# Nanobody replacements against a calponin-homology domain

The nanobody covers a patch of helices and adjoining loops on its target, a calponin-homology (CH) domain-containing protein from Euthyneura. All structures and binding outcomes here come from computation, and none has been measured.

Target sequence, possibly one domain of the protein: MAENRAKKSGLGADIEKKLEYRYDQEEAAGTMTAVMNWVNAVTAGEHEPIANQSQKELHRALRDGVMLCKLINKLLASEGKNKVSFQKKVASPFVAMGNIESYNKGAAEYGLSKEFLFQSGDLWEGRKGPFLNVINGIHSLGFLANSKGFQPAYTGQQTKLLDLE

Starting nanobody: EVQLVESGGGLVQPGGSLRLSCAASDYTISNMRVGWYRQAPGKGREFVAAISTLGSTMYADSVKGRFTISRDNSKNTVYLQMNSLRAEDTAVYYCAAAQVGNFVLEYWGQGTQVTVSS

The two are predicted to dock like this:
């Protein structure tokens, strides 16, 4: 009789695997490509573009919060709203945390709902499951920007959520 | 004017635990980002952990999984729980803070010594 001692069957591990599966579904649906293209287009001429849609490259490009602050400042400026402060030279994770907080503040001011604001650790740590929060946040921001007539338009598509068993 | 006071340092054996506290007097830290830095003898000051005003956390790779930063705004205090301590964690640990929207660390504590020794 094989008694399965649950070596790694904790609730947290099960949830993380399901989040990673959802990340893969969004990537297959083209969401990461749409996010990359839009962020690159909005920040063109002001920031080095994201080179590809891989999770590793998205993490590297977005990790310090600089590109995200530039993105939200373009959106805020299009509505005549005050830009958020951020640091282009990120000498420490503490500065990166400040940039990510500024992004979240600006996104909220632009009208993004609180559930689409991500935590600093979701971005900084780069774990695939929590990183989906970052992608979903930018994805939702893109739809919000479209609803306000912002150009260039976000081209991502709504993805049907899979039920978790 | 704002003073940060670290406490909880000491001598501990490898594998042991310590909890550092960073308390502020005469100032509410609930609207500040708070970080822990450490400095080993002859080395520069290095980032350990940070916590945002909303409770988001960041960690240096060298301490991730072993250290936990937390805040209790009702006690105006930030904590660093240090588990599975190693000799290389020996350092003076400093608490530092900056207000929301300010990226320069404005306030530093005087430090508390942590020594991990067999």
């Amino acid at each position: 009789m094989a008694e399965n001692r649950a070596k790694k069957s904790g609730l947290g591990a099960d949830i993380e695997k399901k989040l990673e599966y959802r990340y893969d579904q969004e990537e297959a649906a083209g969401t990461m490509t749409a996010v990359m293209n839009w962020v690159n287009a909005v920040t063109a001429g002001e920031h080095e573009p994201i080179a590809n849609q891989s999770q590793k490259e998205l993490h590297r490009a977005l990790r310090d919060g600089v590109m995200l602050c530039k993105l939200i400042n373009k959106l805020l400026a299009s509505e005549g709203k005050n830009k958020v402060s951020f640091q282009k030279k990120v000498a420490s994770p503490f500065v990166a945390m400040g940039n990510i907080e500024s992004y979240n503040k600006g996104a909220a001011e632009y009208g993004l709902s609180k559930e689409f604001l991500f935590q600093s650790g979701d971005l900084w740590e780069g774990r695939k499951g929590p990183f989906l929060n970052v992608i979903n946040g930018i994805h939702s921001l893109g739809f919000l920007a479209n609803s306000k007539g912002f150009q260039p338009a976000y081209t991502g598509q709504q993805t049907k959520l899979l039920d978790l068993e | 004017e704002v003073q940060l006071v670290e406490s909880g340092g000491g001598l501990v054996q490898p594998g042991g635990s310590l909890r550092l506290s960073c308390a502020a007097s005469d100032y509410t830290i609930s609207n500040m980002r708070v970080g822990w830095y450490r400095q080993a003898p002859g080395k520069g000051r290095e980032f350990v952990a940070a916590i945002s005003t909303l409770g988001s956390t960041m960690y240096a790779d060298s301490v991730k999984g072993r250290f936990t930063i937390s805040r209790d705004n009702s006690k105006n205090t930030v904590y660093l729980q240090m588990n599975s301590l190693r000799a290389e964690d020996t350092a003076v640990y400093y608490c530092a803070a900056a207000q929301v929207g300010n990226f320069v660390l404005e306030y530093w504590g005087q430090g508390t010594q942590v020594t991990v020794s067999s």

Numbering is sequential along each chain and follows no antibody scheme. Each round is compared with the current lead, initially the starting nanobody, and only favorable rounds are carried forward.

## Round 1: isoleucine 51 to valine, serine 52 to arginine

What happens when these CDR2 neighbors change together?

Result: The pair is computed to be strongly unfavorable. Ser52 originally rests against the target's Met97 and Glu101, while Ile51 only grazes Met97. The variant has no reliable pose, so its contacts are unknown, and the two effects cannot be separated here.

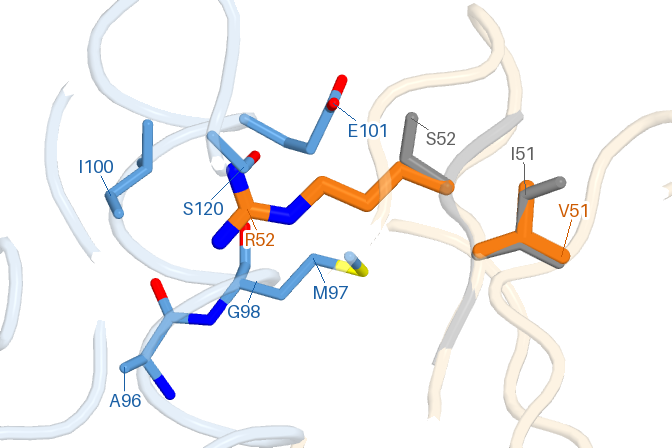
Val51 and Arg52, overlaid on the earlier pose near target Met97 and Glu101, with old side chains gray, new ones orange and target residues blue. Here and below, any dashes link polar atoms that lie close in one sampled model; a bond that most other predictions lack is treated as absent in the text.

## Round 2: arginine 33 to aspartate, valine 34 to phenylalanine

How does CDR1 take a charge reversal and an added ring?

Result: The change is computed to be very unfavorable. In the lead, Arg33 hydrogen-bonds to the backbone of target Phe94 and lies against Phe94, Met97, Gly98 and Glu101. Val34 hardly reaches Phe94. No dependable pose emerges for the variant. Aspartate may be repelled by Glu101, though the bulkier Phe34 could also be responsible.

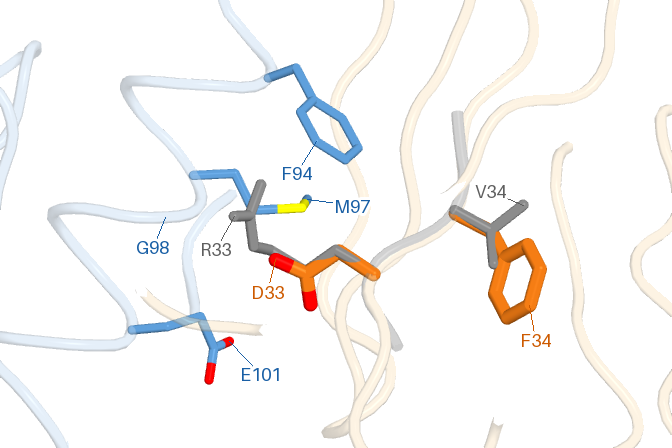
Asp33 and Phe34, overlaid on the earlier pose near target Phe94, Met97 and Glu101.

## Round 3: serine 56 to arginine

What does a long, charged side chain do at this CDR2 position?

Result: Arginine is computed to be highly unfavorable. Ser56 nestles against target Gln119 and Ser120, hydrogen-bonding to the latter's backbone. The variant cannot be placed with confidence, which suggests that this close approach suits a short polar residue.

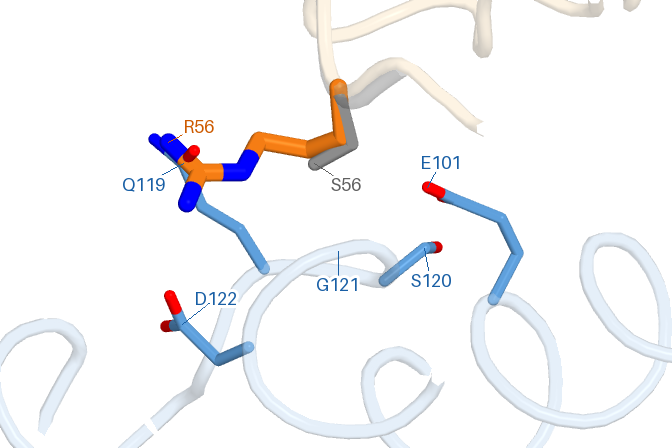
Arg56, overlaid on the earlier pose near target Gln119, Ser120 and Gly121.

## Round 4: serine 52 to phenylalanine

How does an aromatic ring fare here?

Result: This replacement is computed to be unfavorable. A ring could in principle pair well with the target's Met97, but the pose becomes uncertain. The space that serine occupies beside Met97 and Glu101 is probably too tight.

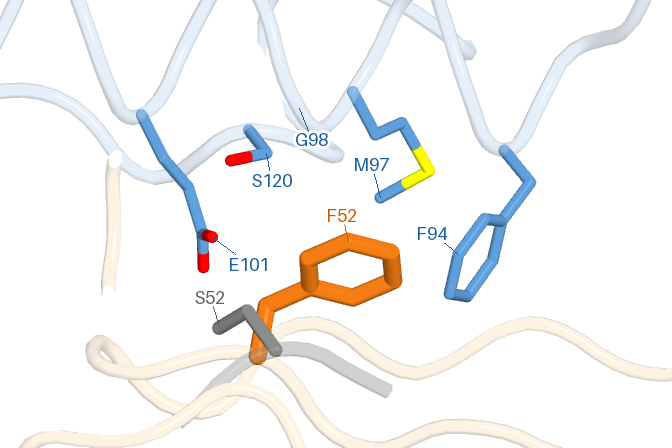
Phe52 with target Phe94, Met97 and Glu101.

## Round 5: threonine 53 to glycine, phenylalanine 103 to tryptophan

What comes of trimming CDR2 while enlarging a CDR3 ring?

Result: The combination is computed to be about neutral, and the lead stays. Phe103 lies against target Ser85, Phe86, Gln87, Gly98 and Asn99. Tryptophan covers much the same ground, adds Val95 and hydrogen-bonds to Asn99. Position 53 only brushes target Glu101 either way. A larger ring seems tolerated, although the two effects might offset each other.

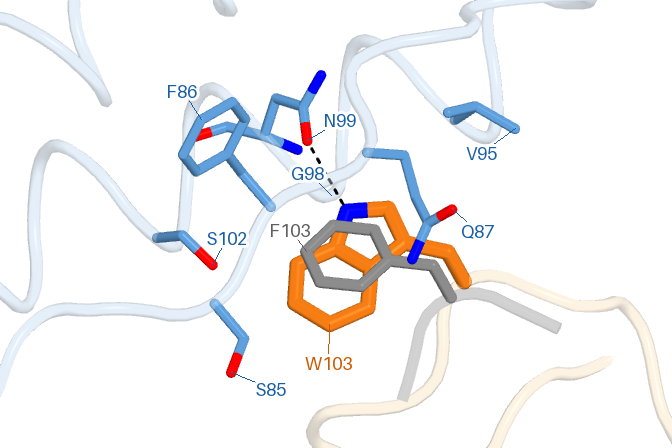
Trp103 with target Ser85, Phe86, Gln87, Val95 and Asn99.

## Round 6: serine 52 to arginine

What does this replacement do alone?

Result: By itself, it is computed to be strongly unfavorable. Serine's fit against target Met97 and Glu101 again gives way to an unreliable pose, so Arg52 is enough to account for round 1. Both a charged chain and a ring fare poorly here, pointing to size as the likely problem.

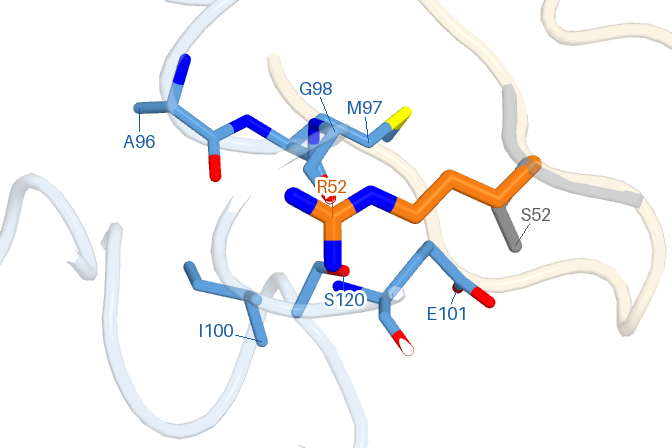
Arg52, overlaid on the earlier pose near target Met97, Glu101 and Ser120.

## Round 7: alanine 50 to aspartate, isoleucine 51 to leucine

How does the start of CDR2 respond to an acid and a reshaped neighbor?

Result: Together they are computed to be very unfavorable. Ala50 sits against the target's Phe94 and Met97, with Ile51 at the fringe of Met97. The variant yields no trustworthy pose. Burying a charge against these nonpolar residues is a plausible cost, but Leu51 may contribute.

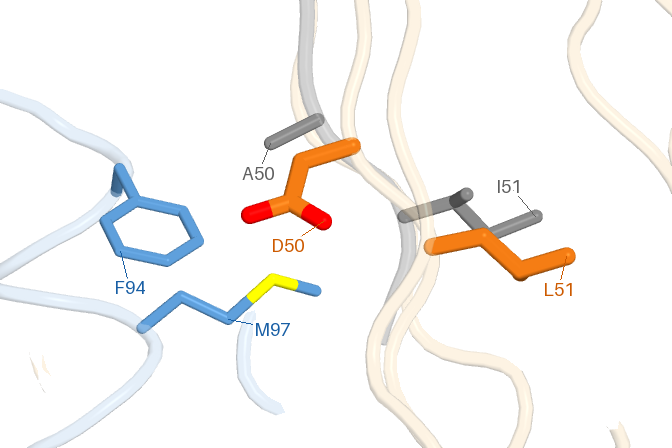
Asp50 and Leu51 with target Phe94 and Met97.

## Round 8: leucine 54 to serine, glutamate 106 to glutamine

What follows from a smaller residue in CDR2 and one less charge in CDR3?

Result: The pair is computed to be favorable and becomes the current lead. Neither position touches the target consistently before or after, so contacts do not explain the gain. Removing an exposed greasy side chain or a negative charge might help, but neither is tested alone.

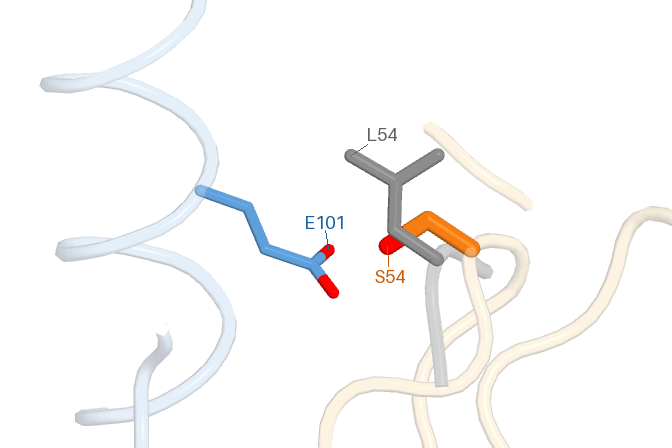
Ser54 with target Glu101.

## Round 9: leucine 105 to lysine

What if this nonpolar CDR3 residue becomes charged?

Result: Lysine is computed to be strongly favorable and joins the current lead. Leu105 rests on target Phe94, whereas the lysine makes no lasting target contact. The binder's framework residues Tyr37 and Phe47 now meet Phe94, and Tyr37 hydrogen-bonds to target Ser92.

Meanwhile, binder Arg33 loses its packing and salt bridge with target Glu101, and binder Ser56 loses its bond to the target Ser120 backbone. The benefit appears indirect: removing leucine may let Phe94 settle against the framework's aromatic rings.

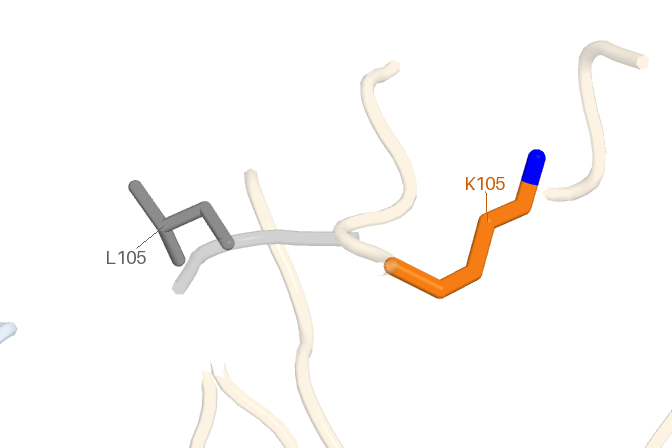
Leucine 105 to lysine, with the old binder overlaid on the new pose and no target residue close enough to draw.

## Round 10: arginine 33 to lysine, valine 100 to alanine

How do two conservative replacements in CDR1 and CDR3 fare?

Result: They are computed to be highly unfavorable. Lys33 keeps arginine's contacts, including the bond to the target Phe94 backbone. Val100 leans on the target's Glu101 and Lys105, but alanine only skims Glu101. Binder Thr53 also loses a hydrogen bond to Glu101, while binder Ala50 and Ser56 gain contacts. Thinner coverage around Glu101 may matter, though either replacement could be the cause.

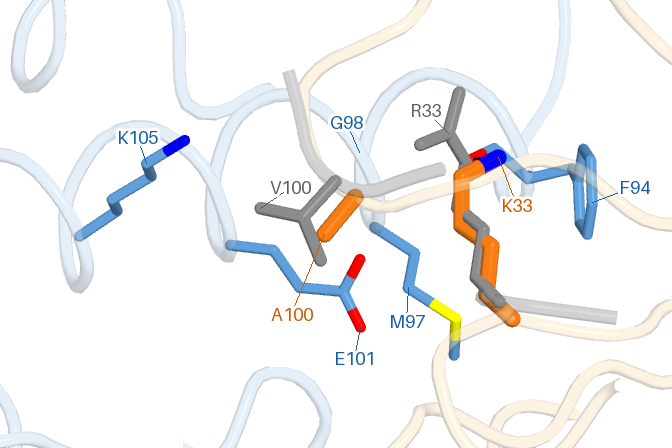
Lys33 and Ala100 with target Phe94, Met97, Glu101 and Lys105.

## Round 11: alanine 97 to tyrosine, phenylalanine 103 to leucine

What happens when CDR3 gains one ring and gives up another?

Result: The exchange is computed to be very unfavorable. Leu103 retains target Phe86, Gln87 and Gly98, and its backbone hydrogen-bonds to Gln87, but it loses Ser85 and Asn99. Binder Val100 also leaves the target's Lys105. Tyr97, like alanine, scarcely meets target Phe94. Leucine may cover too little surface, or tyrosine may disturb the loop.

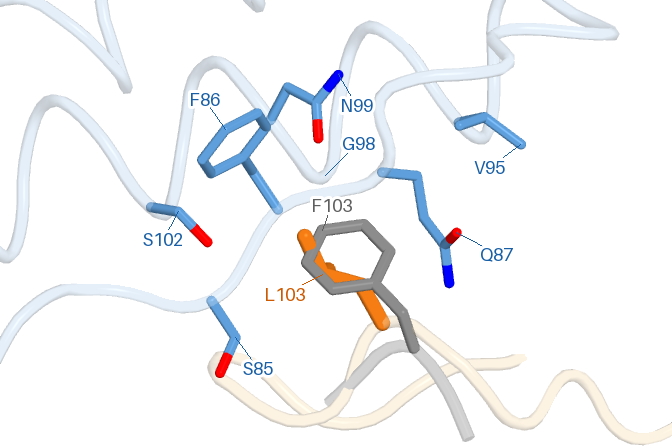
Leu103 with target Ser85, Phe86, Gln87, Gly98 and Asn99.

## Round 12: phenylalanine 103 to proline

What does a compact, rigid residue do here?

Result: Proline is computed to be unfavorable. It stays against target loop residues Ser85, Phe86 and Gln87 but no longer reaches Gly98 and Asn99 on the helix. Contacts gained by binder Arg33 and Gln106 do not compensate. With rounds 5 and 11, this suggests that a large aromatic side chain best spans loop and helix.

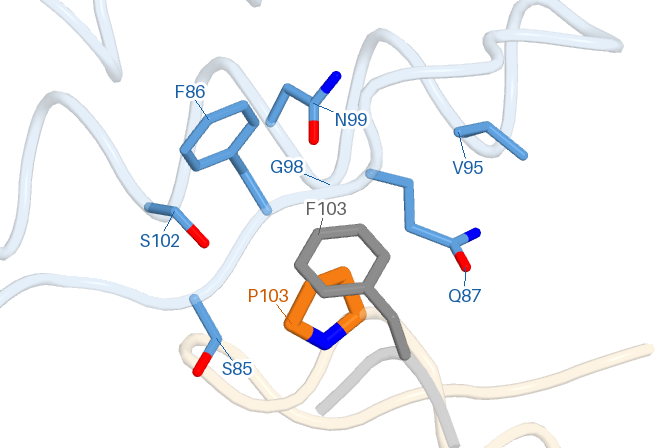
Pro103 with target Ser85, Phe86, Gln87, Gly98 and Asn99.

## Round 13: methionine 58 to isoleucine, glycine 101 to asparagine

How do a branched residue in CDR2 and a polar one in CDR3 fare?

Result: This pair is computed to be favorable and gives a new current lead. Ile58 keeps methionine's nonpolar contacts with target Pro93, Met97 and Trp124, dropping Ser120. Where glycine only grazes target Ser85 and Ser102, Asn101 rests against the target's Val84 and Lys105 and hydrogen-bonds to the Ser85 backbone. Binder Gln106 also reaches target Phe94. The added contacts could explain the gain, but neither replacement is isolated.

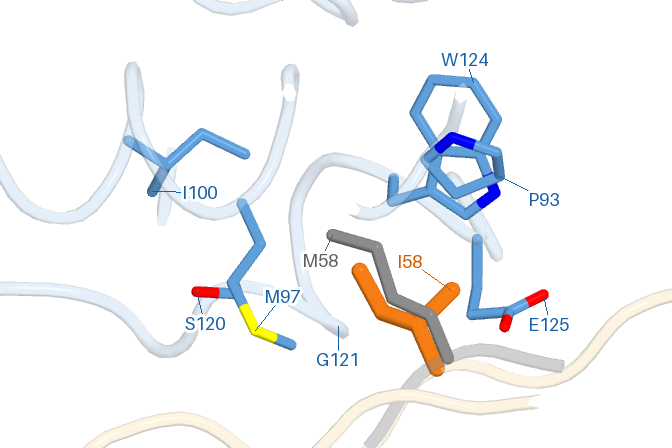
Ile58 with target Pro93, Met97, Ser120 and Trp124.

## Round 14: arginine 33 to leucine

What does a purely nonpolar side chain do in this CDR1 position?

Result: The replacement is computed to be unfavorable. Leucine touches target Phe94, Met97 and Glu101 but loses Gly98 and cannot make arginine's bond to the Phe94 backbone. Binder Thr53 and Asn101 lose hydrogen bonds too, although binder Val100 gains one to target Ser102. Arginine may help position the surrounding loops.

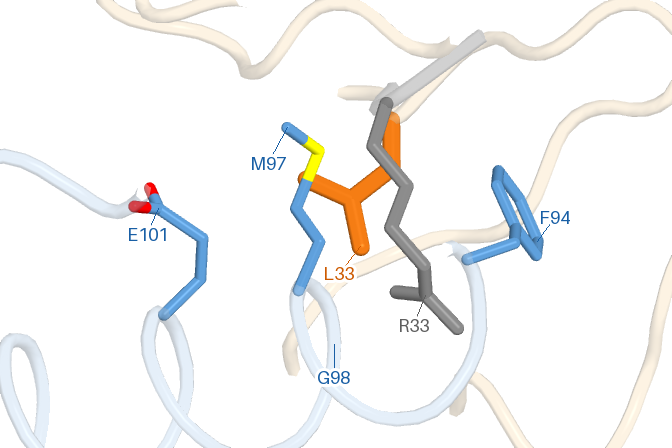
Leu33 with target Phe94, Met97, Gly98 and Glu101.

## Round 15: arginine 33 to glutamine

And a neutral hydrogen-bond donor?

Result: Glutamine is computed to be strongly unfavorable. It keeps the bond to the target Phe94 backbone and adds one to Gly98. However, binder Thr53 loses both hydrogen bonds to target Glu101, and binder Tyr37 stops packing against target Ser92. The Phe94 bond alone thus seems insufficient, and arginine's combination of reach, charge and flat tip may be what counts.

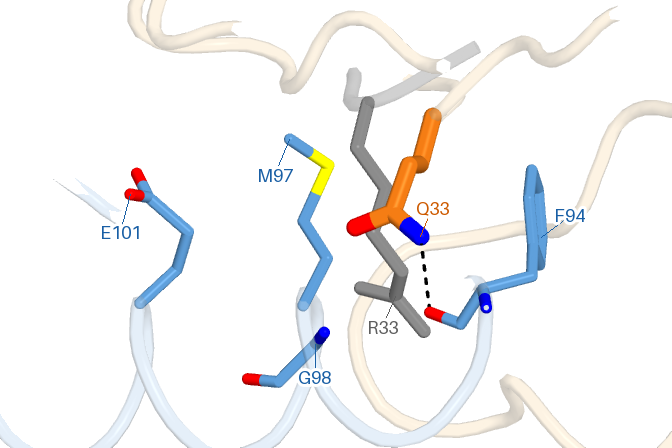
Gln33 with target Phe94, Met97, Gly98 and Glu101.

## Round 16: tyrosine 59 to asparagine

What does removing this CDR2 ring do?

Result: The change is computed to make little difference and is not kept. Both side chains make only glancing contact with target Glu125, consistent with a peripheral position.

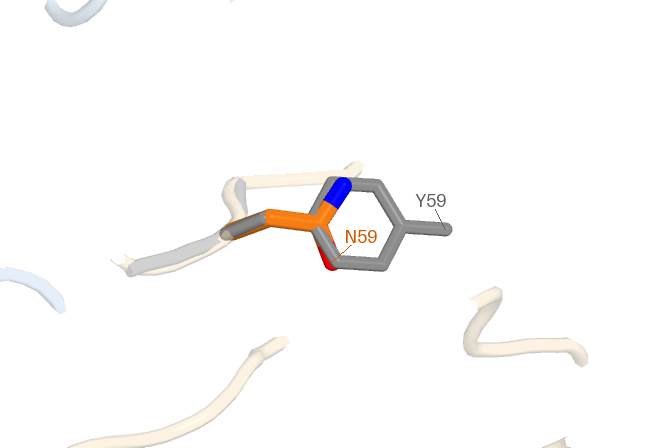
Tyrosine 59 to asparagine, with no target residue close enough to draw.

## The resulting design

The round 13 lead is the best overall, computed to be much more favorable than the start and with a confidently predicted interface. It carries Ser54, Ile58, Asn101, Lys105 and Gln106.

Final nanobody: EVQLVESGGGLVQPGGSLRLSCAASDYTISNMRVGWYRQAPGKGREFVAAISTSGSTIYADSVKGRFTISRDNSKNTVYLQMNSLRAEDTAVYYCAAAQVNNFVKQYWGQGTQVTVSS

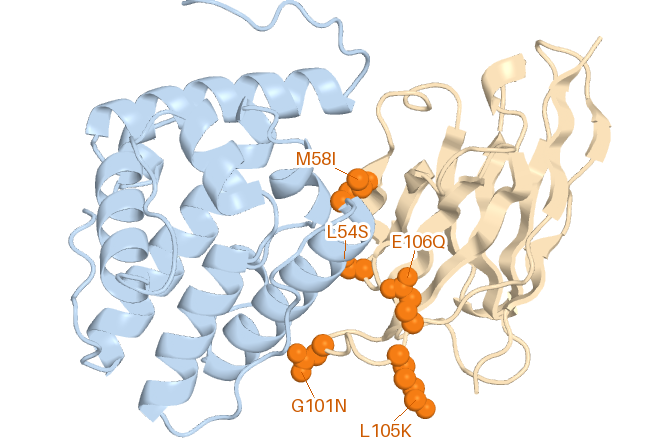
The whole final complex, with the target pale blue, the binder pale orange and side chains that differ from the start as orange spheres.

## What does this target want from a binder?

The predictions favor nonpolar cover for the target's Pro93, Phe94, Met97 and Trp124, supplied by binder Tyr37, Phe47, Ala50 and Ile58. They favor arginine at binder position 33, bonded to the Phe94 backbone, and a large aromatic residue at 103, bridging the target's loop and helix. At binder position 105, lysine is preferred to leucine, apparently leaving Phe94 to the framework.

Around this core, the favored design keeps small serines at 52 and 56. Its Thr53 and Val100 meet target Glu101, its Asn101 bonds to target Ser85, and its Lys64 forms a salt bridge with target Glu125.

The predictions argue against bulk at binder positions 52 and 56, replacing Arg33, and shrinking Phe103. Aspartate at 33 or 50 also looks risky, though each appears only alongside another replacement.